# Reviewing a minibinder against serine acetyltransferase

A lysine stood out at this site on serine acetyltransferase from Pseudomonadota, its charged tip and long aliphatic stem projecting from a helix beside a patch of leucine and valine. A 66-residue minibinder met the site with its first and third helices and its loops. All structures and changes in binding described here were computed, not measured.

Target sequence: MDEALERLRQCINGVRPWPQERFDYLHSTQYCQFLYFLGNTIWRHSGDTEVPTKLFLLNKALNGIDCFYEIELPKVFFIGHSVGIVLAKATYGEHLVLYQNSTVGKNHGVAPVLGSGVVMFPNTAIIGRSQVRSGTVISQGVSVINQDTPGDTIVFAGAAGALEFKPLKKPVLDEIFRL

Starting binder: GGRPRTPAEEQAEEIAFEYLIARIASFEKHTQAEAREIEAEIDELAPLMTPRTVEVLREFLRSQTQ

Folding the sequences together gives this model.
């Protein structure tokens, strides 16, 4: 059980706006991360499914996140708001950023692969056979469906549902994480 | 228990489990006195939970005690 809190400590200490070495269980996104780390850690150690399932269901009920305990999230990630987040068992790189109503989903059994420093702004989705390369920032309301991104880019919706890619002007990750 | 739980009993279990998880969770380890208080709370709430859940909570408390 110490491992779950050490994983949480490492994660919290990596988030720039959060005071280091402080866990506030009344801070809903910190508590959301705690419930995930505890459930995932218990499952890793014992293969137990009963208590990890309760932690997963508690997280869904309290924090509005659907993140199963078998999903491997990176050591350091940030949740702006957890409500409506749904995560498939996919590949997640370090310094993942999730905002409310973001979805990572499979399509025809194929899950996305996310590089490091991927940012999912509110109401975004990454679905199916998508290689979302490191440093991809998905603008609010945009869905990436069965499509790769070039990385180090901001993704916008273009004409007729096509995606547009523009270079990152400002490093979003430096404002969120202690890199 | 050996019988199906009512909706009220299921809610009581969920509340008890959430309360105890939050009670134990801390970056700072509990003193022996705090741990005894929390252990008494686990014992009181244990009838609402499965034996496996109680076992996990007791192990978690032990890991968070000085």
């Amino acid at each position: 059980m110490d491992e779950a809190l050490e994983r949480l400590r490492q994660c919290i200490n990596g988030v720039r706006p959060w005071p280091q070495e402080r866990f506030d269980y009344l801070h809903s996104t910190q508590y959301c991360q705690f419930l995930y780390f505890l459930g995932n850690t218990i499952w890793r150690h014992s293969g137990d499914t009963e208590v990890p399932t309760k932690l997963f269901l508690l997280n869904k009920a309290l924090n509005g996140i659907d993140c199963f305990y078998e999903i491997e999230l990176p050591k350091v990630f940030f949740i702006g708001h957890s409500v409506g987040i749904v995560l498939a068992k996919a590949t997640y790189g370090e310094h993942l950023v999730l905002y409310q109503n973001s979805t990572v989903g499979k399509n025809h059994g194929v899950a996305p692969v996310l590089g490091s420093g991927v940012v999912m702004f509110p109401n975004t989705a990454i679905i199916g056979r998508s290689q979302v390369r490191s440093g991809t920032v998905i603008s609010q309301g945009v869905s990436v469906i069965n499509q790769d991104t070039p990385g180090d880019t901001i993704v916008f919706a273009g004409a007729a549902g096509a995606l547009e890619f523009k270079p990152l002007k400002k490093p979003v990750l430096d404002e969120i994480f202690r890199l | 228990g050996g019988r199906p739980r009512t909706p009220a009993e299921e809610q009581a279990e969920e509340i008890a489990f959430e309360y105890l998880i939050a009670r134990i969770a801390s970056f700072e380890k509990h003193t022996q006195a705090e741990a005894r208080e929390i252990e008494a709370e686990i014992d009181e709430l244990a009838p609402l939970m499965t034996p496996r859940t109680v076992e996990v909570l007791r192990e978690f408390l032990r890991s968070q005690t000085q």

Each candidate was built on the best design so far, called the baseline, and compared with it.

## Q64->R

Q64->R probably left predicted binding about as tight, and the starting design remained the baseline. In the binder's third helix, Q64 had hydrogen-bonded to target D2 and touched L5. Arginine kept the L5 contact and formed a salt bridge with D2, but sat near target R9, whose like charge may have offset any gain.

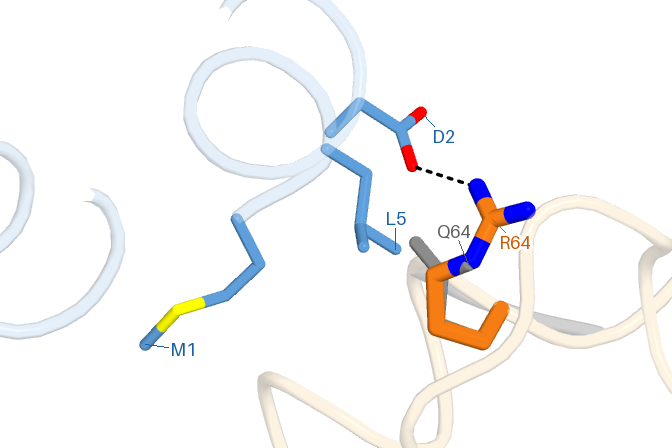
Q64->R with target M1, D2 and L5, showing the old side chain in gray, the new one in orange and target residues in blue. These views use one predicted model apiece and draw its polar contacts as dashes; only those that persist from model to model count as bonds in the text.

## E14->L

The binder was modified through E14->L, and its predicted affinity rose sharply. E14, in the first helix, had made no steady contact, whereas leucine lay against target K54 and L58. Covering this nonpolar surface plausibly explained the gain. Nearby, binder T50 added a hydrogen bond to K54, while T50 and T53 gave up some contact with target E50. This candidate became the baseline.

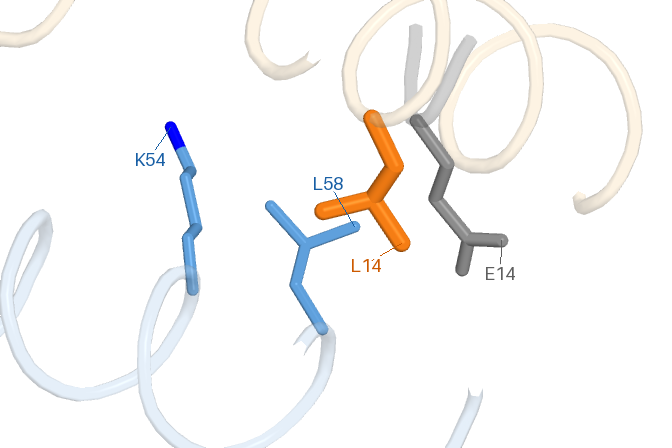
E14->L with target K54 and L58.

## A22->R

The complex with the A22->R variant was predicted to hold about as tightly as the baseline. A22, in the first helix, had touched target Y25. Arginine kept that contact, hydrogen-bonded to the Y25 backbone and reached Y31. The added contacts brought no evident benefit, and alanine stayed.

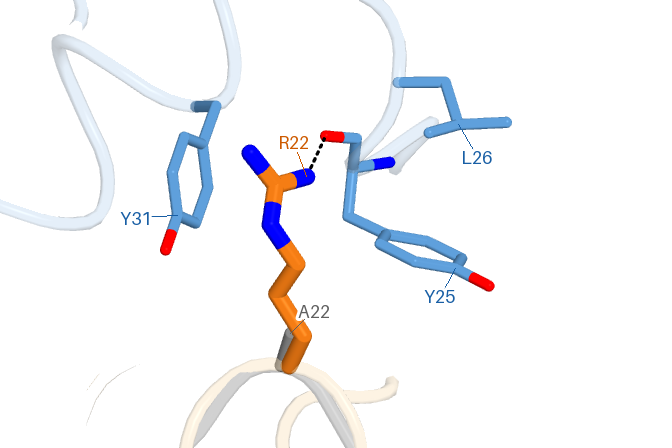
A22->R with target Y25, L26 and Y31.

## T50->H/E59->Y

With T50->H/E59->Y, the modelled binder appeared to bind far less tightly. Its loop residue T50 had hydrogen-bonded to target E50 and K54, while histidine merely rested against E50. In the third helix, tyrosine settled against target M1, which E59 had only grazed. The lost hydrogen bonds were a plausible cause, though the pair did not isolate either change. Neither was kept.

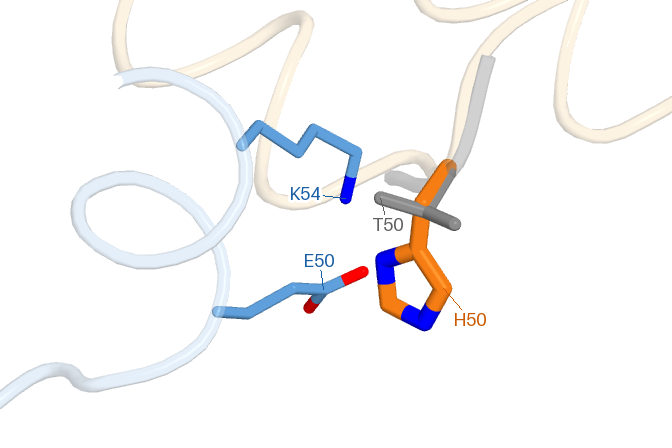
T50->H with target E50 and K54.

## L14->W/F17->D

Variant L14->W/F17->D behaved in the prediction as a severely compromised binder and was dropped. In the first helix, L14 had covered target K54 and L58, and F17 had spanned those residues along with V51 and L55. The variant could not be placed reliably, so its contacts were unknown. A carboxylate facing nonpolar surface, an oversized tryptophan, or both could have been responsible.

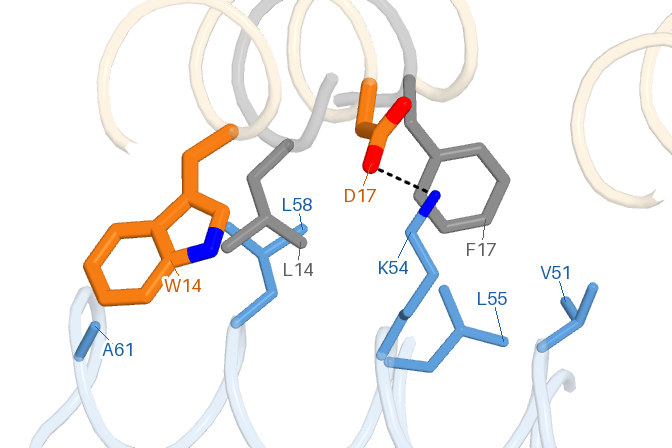
L14->W/F17->D with target V51, K54, L55, L58 and A61.

## V56->F/F60->M

V56->F/F60->M probably left the binder holding less tightly, according to the prediction. Along the third helix, F56 reached beyond valine's partners, target M1 and V51, to L38 and I42. M60 kept target M1 but lost the ring's contacts with L5 and F34, and binder F17 lost touch with V51. The new contacts apparently did not repay the losses, and both changes were discarded.

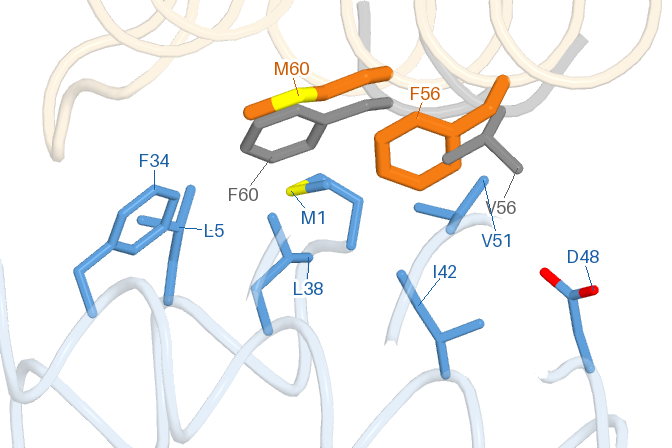
V56->F/F60->M with target M1, L5, F34, L38, I42 and V51.

## S63->Q

After S63->Q, the binder's computed affinity held steady. This third-helix serine had only brushed target M1 and D2, while glutamine lay against both and hydrogen-bonded to their backbone. Binder Q64 meanwhile lost its bond to D2, suggesting a trade between neighbours. The baseline was unchanged.

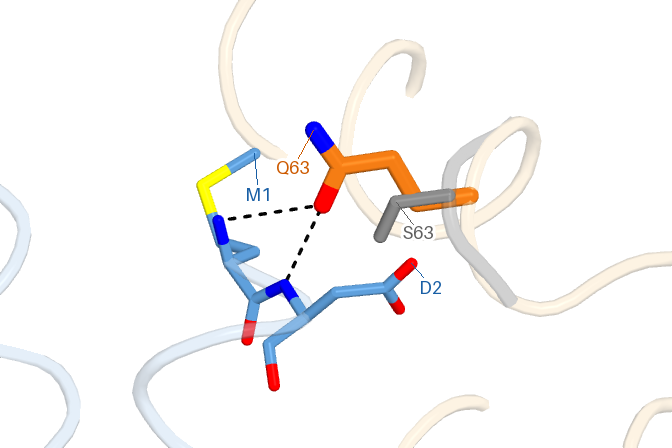
S63->Q with target M1 and D2.

## E18->D/I21->L

The complex with the E18->D/I21->L variant was predicted to be tighter than the baseline. Both changes lay in the first helix. E18 had hydrogen-bonded to target Y31 and touched Y31, L58 and L62. The shorter aspartate let go of L62, kept the rest and added a backbone hydrogen bond with Y31. L21 met target F34, as isoleucine had. The added bond or a better-fitting leucine may have helped, but neither could be credited alone. Both joined L14 in the baseline.

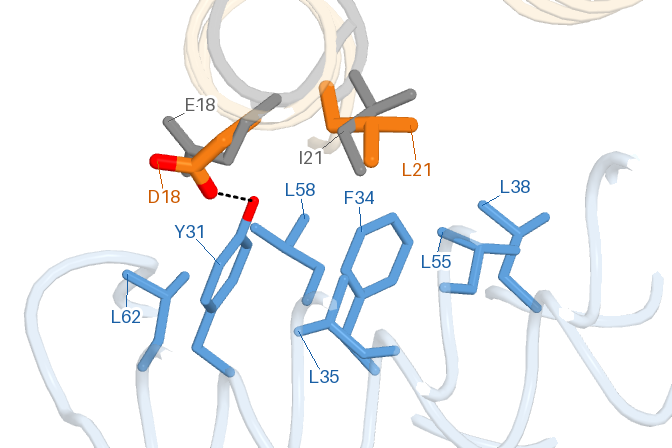
E18->D/I21->L with target Y31, F34, L55, L58 and L62.

## A25->V

With A25->V, the modelled binder appeared to bind about as tightly. This loop position kept its contact with target F34 and extended to F23. There seemed to be room for valine but little reward, and alanine was retained.

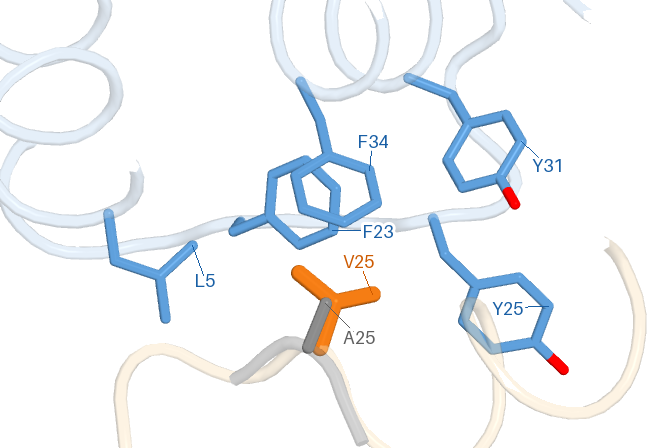
A25->V with target F23, Y25, Y31 and F34.

## T50->R

Variant T50->R was predicted to be a compromised binder and was set aside. Arginine gave up the loop threonine's hydrogen bonds to target E50 and K54 and brought positive charge near K54. Binder T53 also lost its bond to that lysine. Made alone, this change suggested that the small hydroxyl side chain supported a useful polar network.

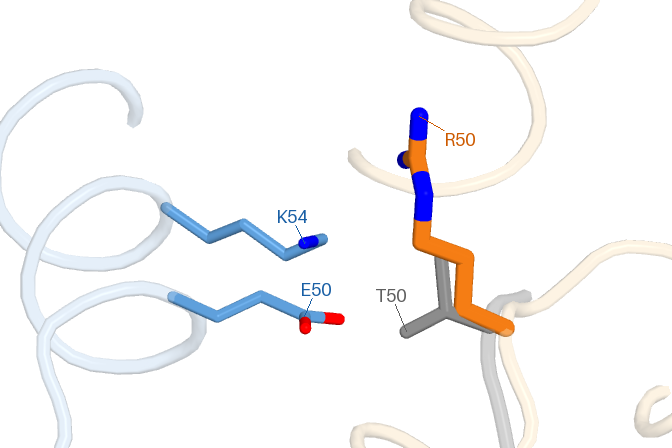
T50->R with target E50 and K54.

## D18->M

D18->M probably weakened binding, as computed. Methionine touched target L58 and L62 but abandoned Y31, hydrogen bonds included, and binder L21 lost contact with target F34. A nonpolar side chain here apparently seated this stretch of the first helix less well. Aspartate stayed.

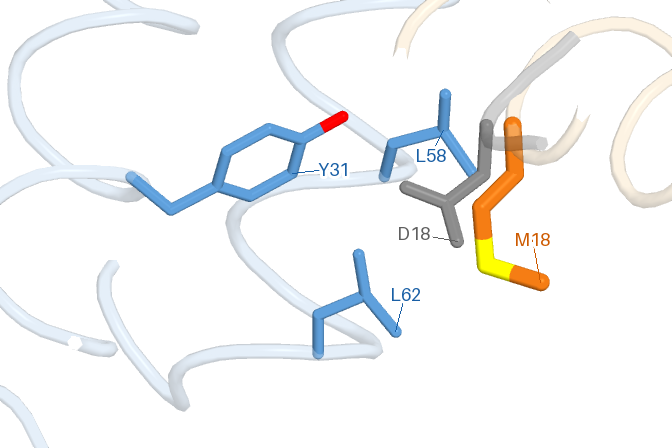
D18->M with target Y31, L58 and L62.

## L21->Y

The binder was changed through L21->Y, and its expected affinity fell steeply. Leucine had rested against target F34, but no dependable arrangement emerged for the tyrosine variant. Since both isoleucine and leucine had fitted, a larger ring with a polar tip may have been too much for the space. Leucine was kept.

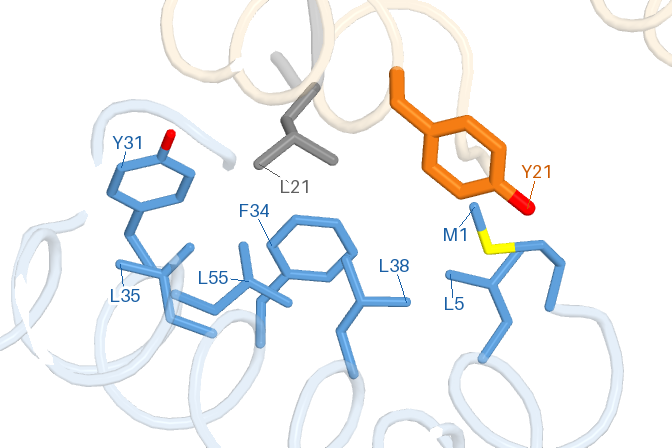
L21->Y with target Y31, F34, L35, L38 and L55.

## F17->S/F27->L

The complex with the F17->S/F27->L variant was predicted to be far looser than the baseline, which stood. In the first helix, serine retained none of F17's contacts with target V51, K54 and L55. In the loop, L27 still met target R9, E21, R22 and F23 but no longer reached L8 or I12. The loss at position 17 was more complete, making it the likelier cause, though the pair could not settle that.

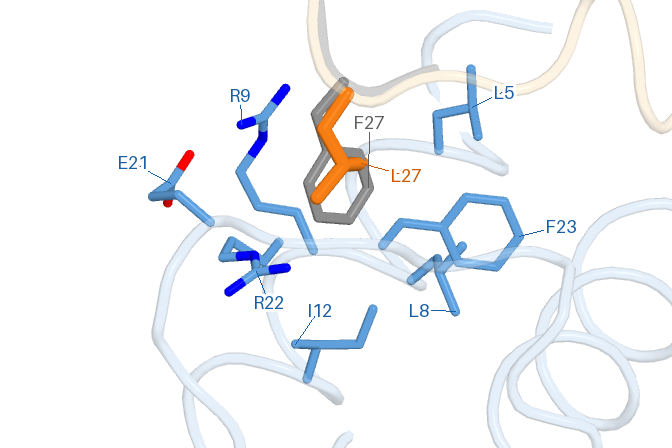
F27->L with target L8, R9, I12, E21, R22 and F23.

## F17->W/T50->K

With F17->W/T50->K, the modelled binder appeared to bind much less tightly. Tryptophan kept target V51 and L55 but lost K54. K50 exchanged threonine's hydrogen bonds for a salt bridge with target E50, at the price of like charge near K54. Binder L14 also slipped off K54, and L21 off F34. Either change could have unsettled the interface around the target lysine, and neither was carried forward.

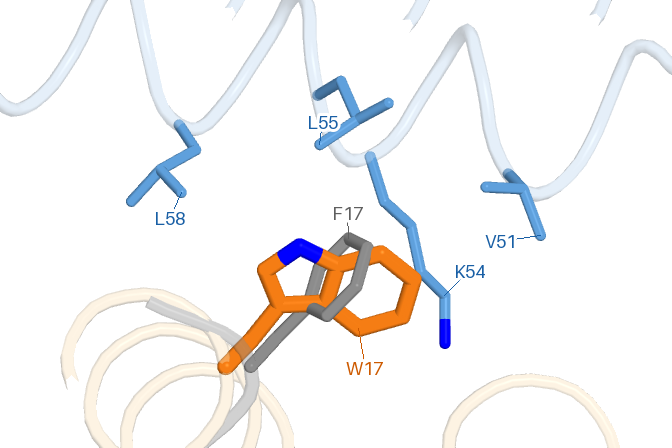
F17->W with target V51, K54, L55 and L58.

## R52->K

Variant R52->K behaved in the prediction as roughly equivalent to the baseline and was not adopted. In the third helix, arginine had formed a salt bridge with target D48 and touched E50. Lysine lay against D48, E50 and V51 without that bridge, and the bridge between binder K29 and target D2 also disappeared. These charge pairs seemed to contribute little.

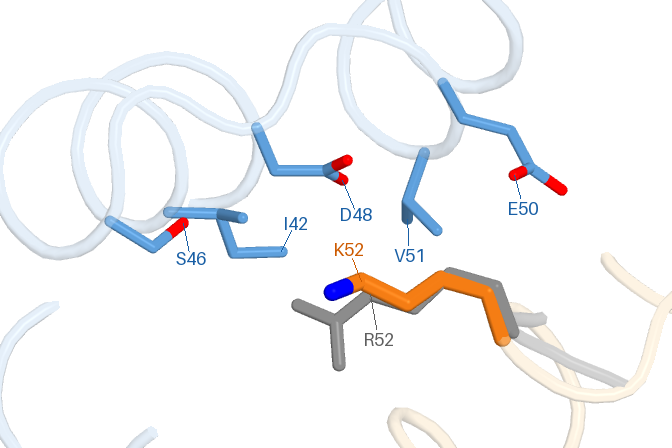
R52->K with target D48, E50 and V51.

## F27->K

F27->K probably left predicted binding about as tight, and phenylalanine was retained. The loop ring had nestled among target L8, R9, I12, E21, R22 and F23, whereas lysine found no steady partner. Binder A25 and S26 picked up target Y25, and D18 gained L62 while losing a hydrogen bond to Y31. The contacts did not explain why so much could be lost so cheaply, but the result pointed further toward position 17 as the cause of the F17->S/F27->L decline.

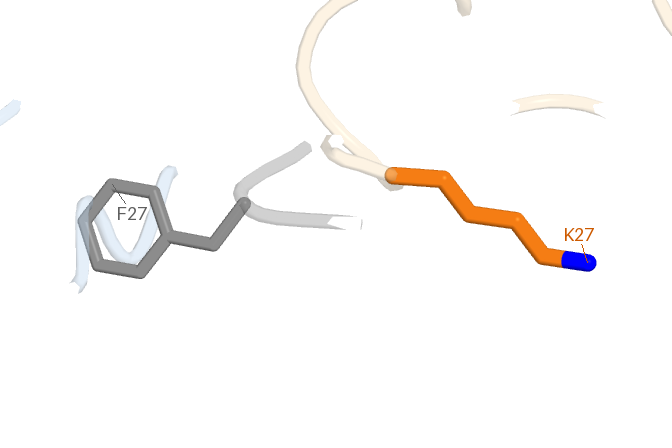
F27->K with the old binder laid onto the new pose and no target residue close enough to be drawn.

## The resulting design

The best design was the E18->D/I21->L candidate, which also carried E14->L. It was predicted to bind far better than the start, with a confidently modelled interface.

Final binder: GGRPRTPAEEQAELIAFDYLLARIASFEKHTQAEAREIEAEIDELAPLMTPRTVEVLREFLRSQTQ

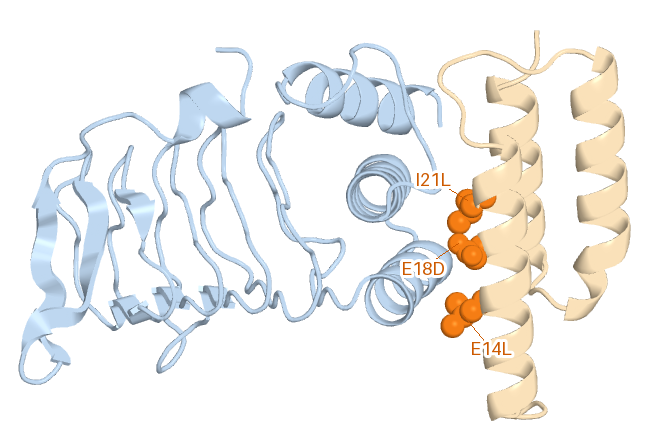
The whole final complex, with the target in pale blue, the binder in pale orange and side chains that differ from the start as orange spheres.

## What this target wanted from a binder

The predictions favored surrounding target K54 with nonpolar side chains and polar partners. Leucine at binder position 14 gave the clearest gain, beside phenylalanine at 17, whose replacements all fared badly, though always in paired changes. Binder E13 supplied a salt bridge, and T50 and T53 supplied hydrogen bonds. Toward target Y31 and F34, the preferred combination was aspartate at 18 and leucine at 21, while the third helix did better with valine at 56 and phenylalanine at 60.

Extra contacts from binder positions 22, 25, 63 and 64 earned little, and 27 and 52 tolerated lysine. The predictions argued against larger or positively charged residues at 50, methionine at 18, tyrosine at 21 and giving up the phenylalanine at 17.